User: The target is a NUDIX domain-containing protein from Candidatus Saccharibacteria, or possibly one domain of it.

Target sequence: MIAGNIIHKKSAGGIVYSSGKFLTLHVTKYGEVVFPKGTIELGETPEQAAVREIAEETGYRVRIKVPLGKVSYEFDEDDGNRYRKTVHYYLFGLIDENEQPKPNREDHENDEGIENLWLSFDDAVTRLTHNESKEKLQKAAGLLNDD

Starting minibinder: QDPYEGFTEEDKAIVERHRRYLLRLLRERRRGRRRRVNEGRRDRYVIVEEDLDEEEIEAMLEVYEEVLA

The two are predicted to dock like this:
């Protein structure tokens, strides 16, 4: 079985930790809970894109603590193309824990009903939609001082 | 420009644990174990390289040597 052309996309994002909780996005249209991430733009490093995407989607300003690795996956889209997306994950802290977030979400994100959702570890383990997200959460938890 | 700039003592502890993890992961890969996994959701499937590849691990370990010095 030979697929046609595969279009490669690169994204970055990850896990913001603050005060015992992990930042996720609840996508109410699909009933999904995910970590924030988005496309790496021309001229950006994955790190720069991750910080920018967190700010845009969640409204929080963050700094990177450590990288959490990469996940690649493939999917088909309605345009007839097959895509391979690689996502660079990072663990973040908040620059200012008292700052009120002001996300700058795109129209399709607003249509999907995206909400910030701060979850404890146990709630995040249960509610994250994708197994690879749960695996990244476990890695992040193991690196934090919550032993 | 450097997203890791301004490390605190707490950050150094996290970095040290990640360094230990990366060294363990590198040892496991030298024994030749890799996995490709999973079905994703929404008509996708995951090709999992859950961690940095070997060259990325080695590069990161060099960065961590300087950060922890």
């Amino acid at each position: 079985m030979i697929a046609g052309n595969i279009i490669h996309k690169k994204s970055a994002g990850g896990i913001v930790y603050s005060s015992g909780k992990f930042l996720t996005l609840h996508v109410t249209k699909y009933g999904e809970v995910v970590f924030p991430k988005g496309t790496i733009e021309l001229g950006e490093t994955p790190e720069q894109a991750a910080v920018r995407e967190i700010a845009e989607e969640t409204g929080y300003r963050v700094r990177i603590k450590v990288p959490l690795g990469k996940v690649s996956y493939e999917f088909d889209e309605d345009d007839g193309n097959r895509y391979r997306k690689t996502v660079h994950y990072y663990l973040f802290g908040l620059i200012d824990e008292n700052e009120q977030p002001k996300p700058n979400r795109e129209d399709h994100e607003n249509d999907e009903g995206i909400e910030n959702l701060w979850l404890s570890f146990d709630d995040a383990v249960t509610r994250l939609t994708h197994n690879e997200s749960k695996e990244k959460l476990q890695k992040a938890a193991g690196l934090l001082n919550d032993d | 420009q450097d997203p890791y700039e301004g490390f605190t003592e707490e950050d150094k502890a996290i970095v040290e644990r990640h360094r230990r993890y990366l060294l363990r992961l590198l040892r496991e890969r030298r024994r030749g174990r890799r996995r490709r996994v999973n079905e994703g959701r929404r008509d996708r499937y995951v090709i999992v390289e859950e961690d940095l590849d070997e060259e990325e691990i080695e590069a990161m370990l060099e960065v961590y040597e300087e950060v922890l010095a």

Expert: All structures and outcomes here are computed rather than measured, with each effect judged by comparing predicted interfaces.

User: The first candidate mutates the binder's valine 46 to alanine and glutamate 49 to phenylalanine. What happens?

Expert: It scores below the starting design, which remains the running best. Both positions lie on the binder's strand, where Val46 rests against target Tyr73 and Glu49 grazes target Lys70 and Val71. Alanine may offer Tyr73 too little surface, but the candidate has no reliable placement to check.

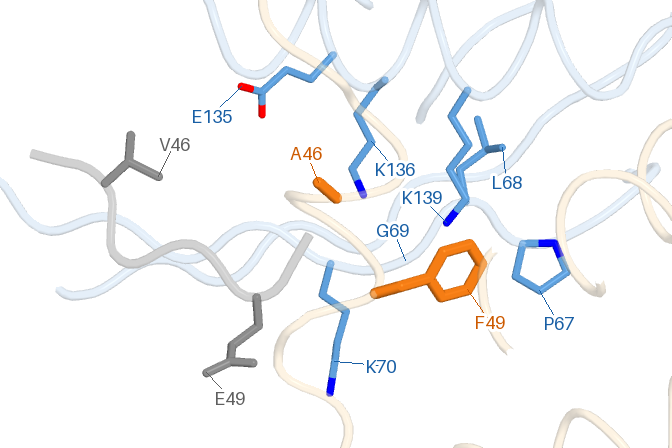
Valine 46 to alanine and glutamate 49 to phenylalanine are overlaid on the earlier pose near target Lys70 and Glu135, with old side chains gray, new ones orange and target residues blue. The close-ups each come from a single predicted structure, whose polar contacts are dashed; a bond that most other predictions lack is treated as absent in the text.

User: What about arginine 17 to leucine, arginine 42 to lysine and arginine 44 to tyrosine?

Expert: Predicted binding is reduced, and the docking becomes uncertain. Arg17, in the binder's first helix, lies against target Leu143 and hydrogen-bonds to its backbone, which a leucine side chain cannot do. In the binder's loop, Arg44 touches target Phe75, while Arg42 has no lasting partner. The three effects cannot be separated.

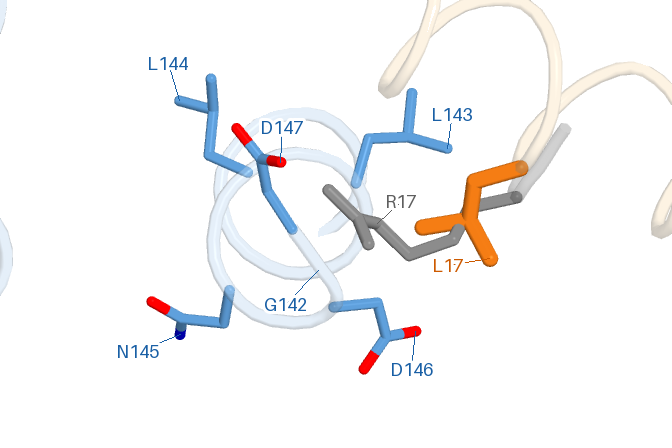
Arginine 17 to leucine is shown near target Leu143 and Asp146.

User: And arginine 17 to phenylalanine with valine 48 to tyrosine?

Expert: This pair is predicted to be deleterious, with no dependable binding arrangement. Phenylalanine also lacks a donor for the backbone of target Leu143. On the binder's strand, Val48 only brushes target Ser72, and a tyrosine ring may fit poorly there.

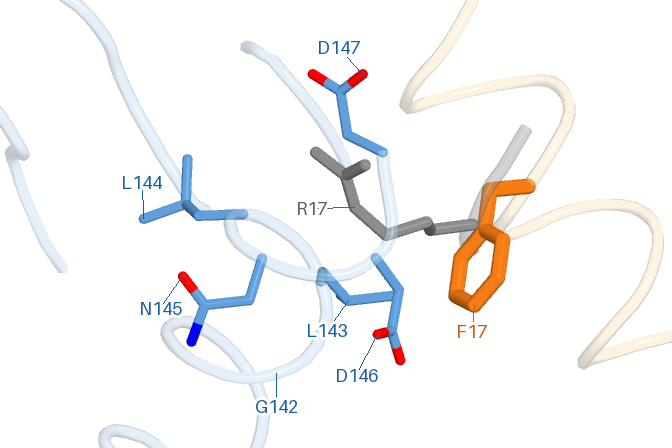
Arginine 17 to phenylalanine appears beside target Gly142 through Asp147.

User: How do arginine 41 to asparagine and glutamate 56 to asparagine fare?

Expert: They are expected to hurt, and the model cannot place the binder with confidence. The binder's loop residue Arg41 has no regular contact, but Glu56 in its second helix forms a salt bridge with target Lys70. Asparagine is shorter and uncharged, so losing that bridge is a plausible cause.

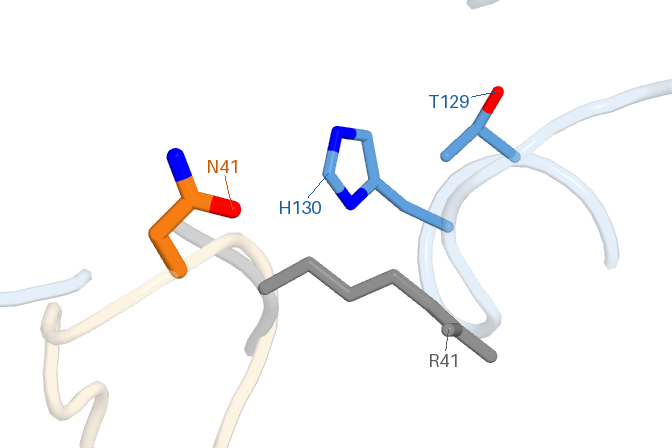
Arginine 41 to asparagine is overlaid on the earlier pose near target Thr129 and His130.

User: Suppose arginine 17 goes to histidine and histidine 18 to lysine?

Expert: That scores below the running best, without a trustworthy pose. The binder's His18 nestles against target Val66, Pro67 and Leu143, a nonpolar patch that probably suits a ring better than a charged lysine. Histidine at 17 may also be too short to reproduce arginine's hydrogen bond.

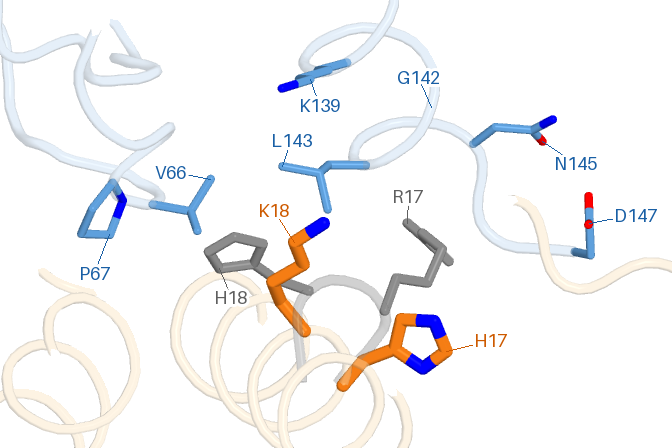
Arginine 17 to histidine and histidine 18 to lysine are shown with target Val66, Pro67 and Leu143.

User: What follows from proline 3, glutamate 49 and leucine 52 each going to phenylalanine?

Expert: Predicted binding is greatly improved, making this the running best. In the binder's loop after the strand, Leu52 reached only target Gly69, whereas Phe52 covers Pro67, Leu68 and Gly69. Binder Phe49 now leans on target Val71 and Glu135. Binder Glu50 gains a backbone hydrogen bond with target Lys70 and escapes the like charge of Glu135.

Near the binder's N-terminus, Phe3 gives up proline's contacts with target Glu47 and Ile64, and Tyr4 also leaves Ile64. Broader packing plausibly outweighs those losses, though no single mutation can be credited. Phe49 also appeared in the first candidate, so it is no guarantee of a gain.

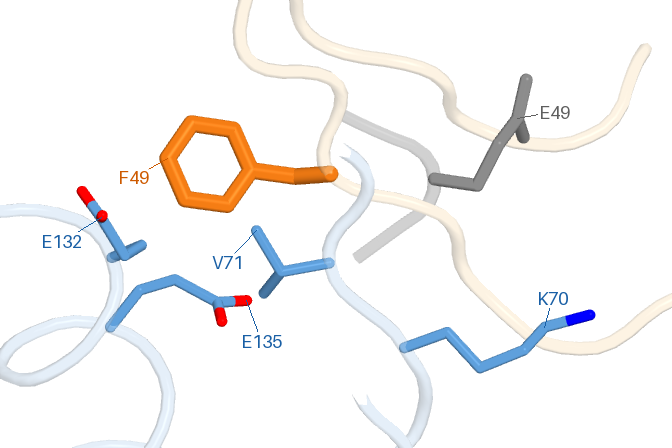
Glutamate 49 to phenylalanine is drawn with target Lys70, Val71, Glu132 and Glu135.

User: From there, what about glutamate 10 to glycine, tyrosine 21 to histidine and glutamate 50 to aspartate?

Expert: The set is predicted to be about neutral and is not kept. In the binder's first helix, position 10 has no stable contact either way, and His21 loses only a faint touch on target Lys139. Asp50 retains the bond to target Lys70, which uses backbone atoms and so can survive a shorter side chain.

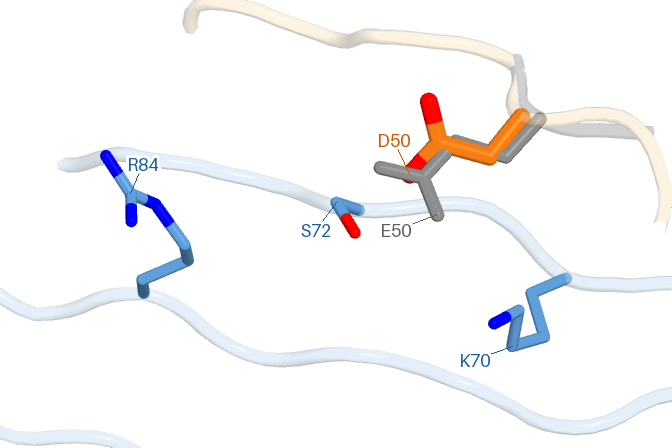
Glutamate 50 to aspartate is shown near target Lys70, Ser72 and Arg84.

User: And phenylalanine 52 to valine with glutamate 56 to glutamine?

Expert: The candidate scores far below the running best, and its placement is unreliable. Valine is probably too small to cover target Pro67 through Gly69, while glutamine keeps glutamate's length but lacks the charge that pairs with target Lys70. Either loss could matter.

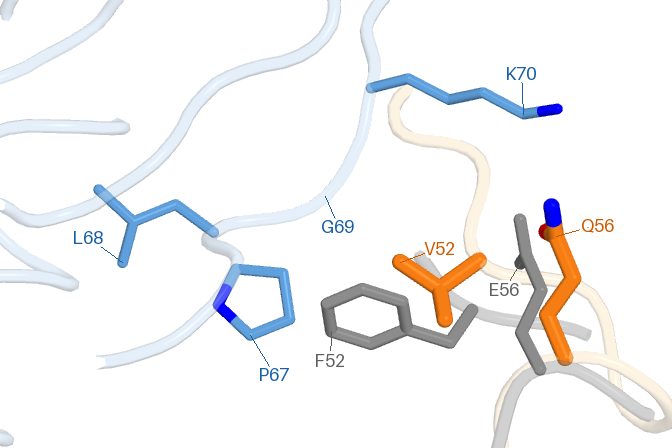
Phenylalanine 52 to valine and glutamate 56 to glutamine appear with target Pro67 through Lys70.

User: What do aspartate 11 to proline, valine 15 to glutamine and valine 48 to glutamate do?

Expert: They are expected to hurt badly, and the binder shifts position. Pro11 loses aspartate's salt bridge to target Lys65 and may distort the first helix, while Gln15 loses valine's light contact with target Lys65 and Val66. Glu48 merely skims target Ser72, where valine made a backbone hydrogen bond.

Binder Ile14 also leaves target Val66 and Leu143, and binder Glu50 loses its bond to target Lys70. New contacts from binder Tyr4, Phe7 and Glu10, with target Glu47, Val66 and Arg63 respectively, apparently fail to compensate.

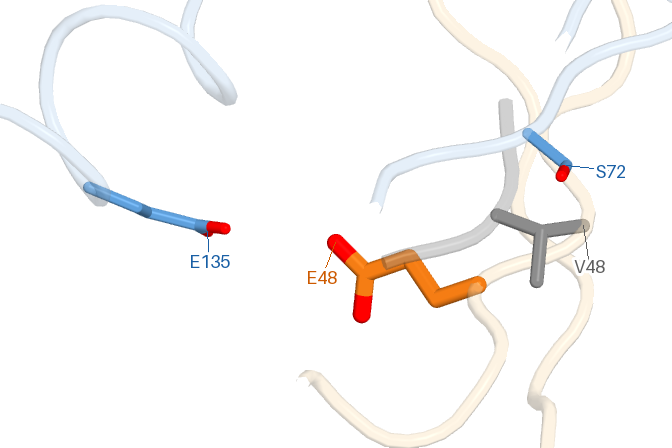
Valine 48 to glutamate is shown with target Ser72 and Glu135.

User: How about valine 46 to tyrosine, isoleucine 47 to leucine and glutamate 50 to leucine?

Expert: Predicted binding is sharply reduced, with no convincing pose. In the running best, the backbones of binder Val46 and Glu50 bond to target Glu74 and Lys70, and binder Ile47 sits against target Tyr73. Changing three side chains on this strand may disturb its pairing with the target's strand.

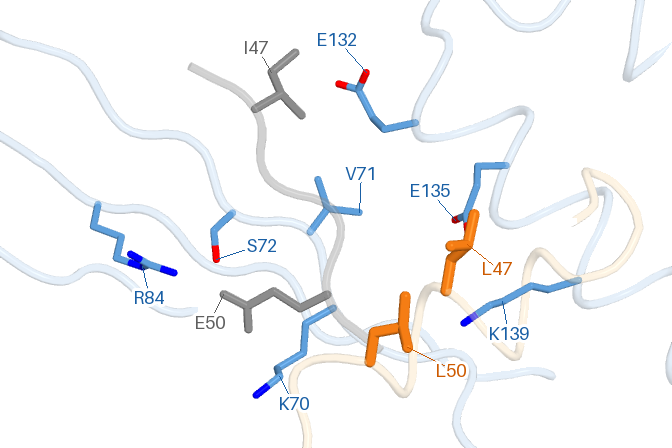
Isoleucine 47 to leucine and glutamate 50 to leucine are overlaid on the earlier pose near target Lys70, Val71 and Ser72.

User: And glycine 6 to tryptophan with valine 48 to leucine?

Expert: This is predicted to be strongly deleterious, leaving the binder's position in doubt. Binder Val48 pairs its backbone with target Ser72, and its beta-branched shape may support the strand better than leucine's. Binder Gly6 has no persistent contact, but tryptophan could restrict or crowd its loop.

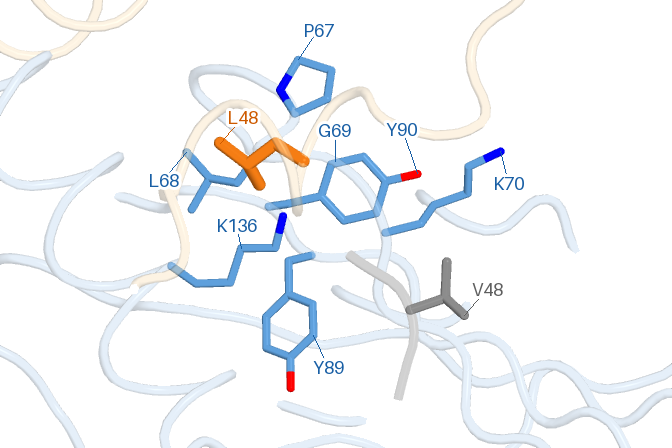
Valine 48 to leucine is overlaid on the earlier pose, with target Pro67 through Lys70, Tyr89 and Tyr90 drawn.

User: What comes of glutamate 10 to leucine, isoleucine 14 to leucine and glutamate 56 to lysine?

Expert: It scores well below the running best, and no docking is clearly supported. Lys56 would replace an attraction to target Lys70 with a repulsion. Binder Ile14 fits among target Lys65, Val66, Leu143 and Leu144, where leucine's different branching might matter. Binder Glu10 has no steady partner to lose.

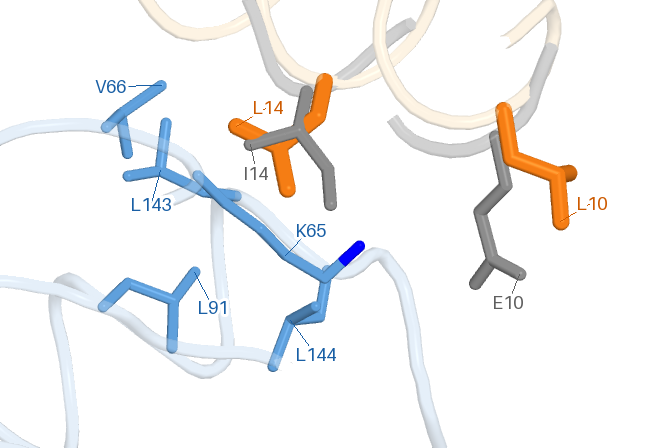
Isoleucine 14 to leucine and glutamate 10 to leucine are shown near target Lys65, Val66, Leu143 and Leu144.

User: What about arginine 17 to glutamine, glutamate 50 to aspartate and phenylalanine 52 to arginine?

Expert: These are expected to hurt a great deal, and the pose is uncertain. Binder Arg17 here bonds to target Leu143, touches Asn145 and forms a salt bridge with Asp146, which neutral glutamine cannot match. Arg52 puts a charge where a ring covered target Pro67 through Gly69. Binder Asp50 was tolerated earlier, making the other two likelier causes.

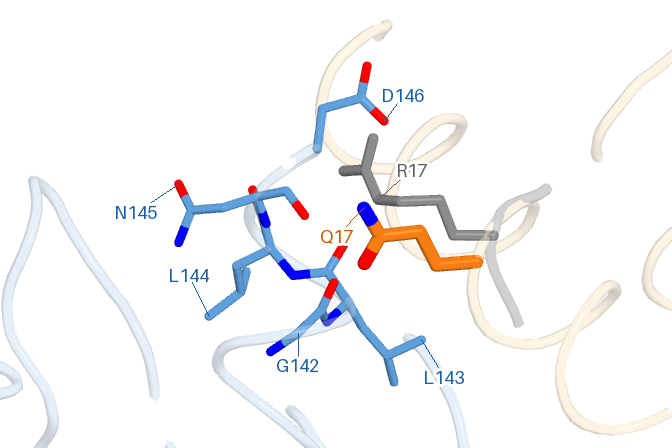
Arginine 17 to glutamine is overlaid on the earlier pose beside target Gly142 through Asp146.

User: And valine 15 to isoleucine with asparagine 38 to arginine?

Expert: The pair is predicted to be beneficial and joins the running best. The local contacts do not explain why: binder Ile15, like valine, only grazes target Lys65 and Val66, and loop position 38 has no lasting contact either way. Elsewhere, binder Phe3 settles onto target Gln48 and Val51, and binder Tyr4 hydrogen-bonds to target Glu47, while binder Glu50 loses its bond to target Lys70. The benefit may be indirect.

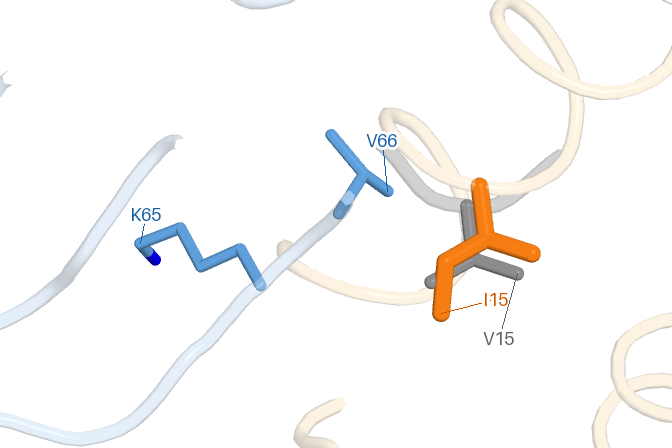
Valine 15 to isoleucine appears with target Lys65 and Val66.

User: What happens with valine 46 to arginine, phenylalanine 49 to alanine and glutamate 66 to arginine?

Expert: Predicted binding is improved, and this becomes the running best. Binder Val46 had been just brushing target Tyr73, whereas Arg46 makes both a backbone hydrogen bond and a salt bridge with target Glu74, despite the nearby positive Arg82. Ala49 trades phenylalanine's by now faint contacts with target Val71 and Ser72 for a backbone bond to Ser72, and binder Val48 gains packing against Ser72 and Glu74.

Binder Arg66, in the second helix, has no regular contact, like the glutamate it replaces. Closer strand pairing seems to outweigh two costs: binder Asp51 loses a salt bridge with target Lys136, and binder Glu50 approaches target Glu135 again.

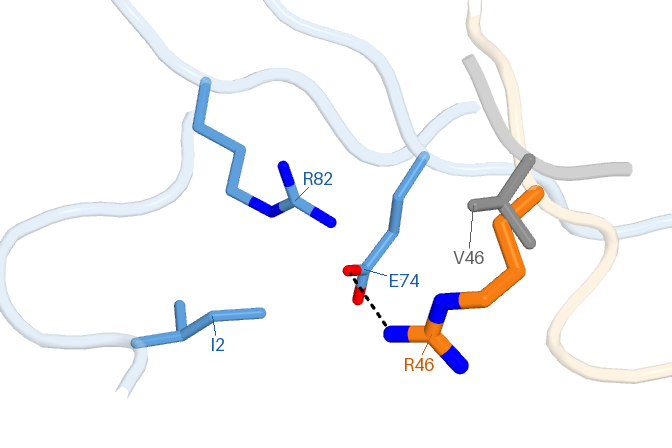
Valine 46 to arginine is shown with target Ile2, Glu74 and Arg82.

User: How do phenylalanine 7 to proline, valine 48 to alanine and phenylalanine 52 to tyrosine fare?

Expert: They score far below the running best, which stays. Binder Pro7 loses the ring's contact with target Lys65, and Ala48 loses its hold on target Ser72 and Glu74. Tyr52 hydrogen-bonds to the backbone of target Pro67 and Gly69 but no longer stacks against Pro67.

Binder Arg46 and Ala49 also lose their backbone bonds. Binder Tyr45 instead pairs with target Glu74, and binder Arg44 reaches target Tyr73 and Glu132. This suggests the strand has slipped, at a cost the new bonds do not repay.

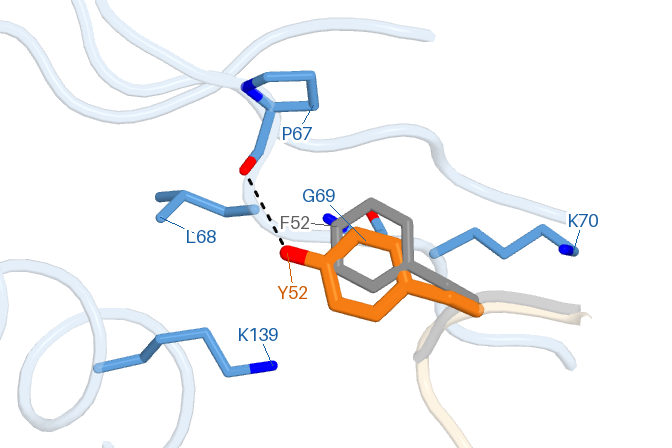
Phenylalanine 52 to tyrosine is drawn with target Pro67 through Lys70 and Lys139.

User: Which design is best overall?

Expert: The one carrying Phe3, Ile15, Arg38, Arg46, Ala49, Phe52 and Arg66 scores far above the start and has a confidently predicted interface.

Final sequence: QDFYEGFTEEDKAIIERHRRYLLRLLRERRRGRRRRVREGRRDRYRIVAEDFDEEEIEAMLEVYERVLA

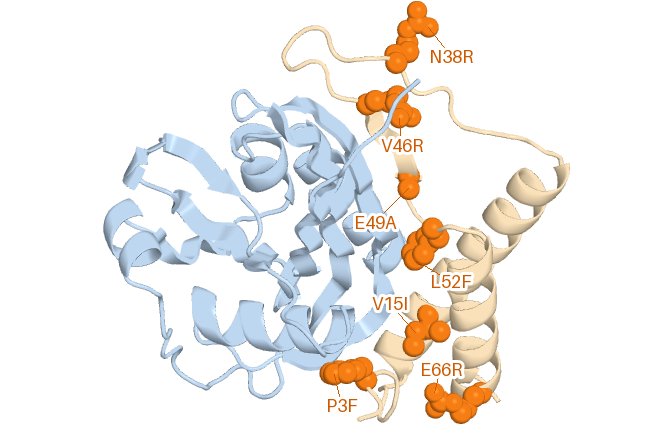
The whole final complex is shown with the target pale blue, the binder pale orange and the side chains that differ from the start as orange spheres.

User: What does this target want from a binder?

Expert: The predictions favor a strand that pairs with target Lys70 through Glu74, with binder Arg46 meeting Glu74, beta-branched Val48 against Ser72, and a small alanine sufficing at 49. They also favor nonpolar cover: binder Phe52 over target Pro67 through Gly69, Ile14 and His18 against target Val66 and Leu143, and aromatic Phe3 and Tyr4 by target Glu47 and Ile64.

Complementary charges complete the modelled interface. Binder Asp11 meets target Arg63 and Lys65, Arg17 meets target Asp146, Asp51 meets target Lys139, and Asp53 and Glu56 meet target Lys70.

The predictions discourage replacing binder Arg17, Val48 or Phe52, removing the negative charge at 56, and putting proline at 11. Every candidate making such a change scores lower, though always alongside other mutations, so each individual preference remains an inference.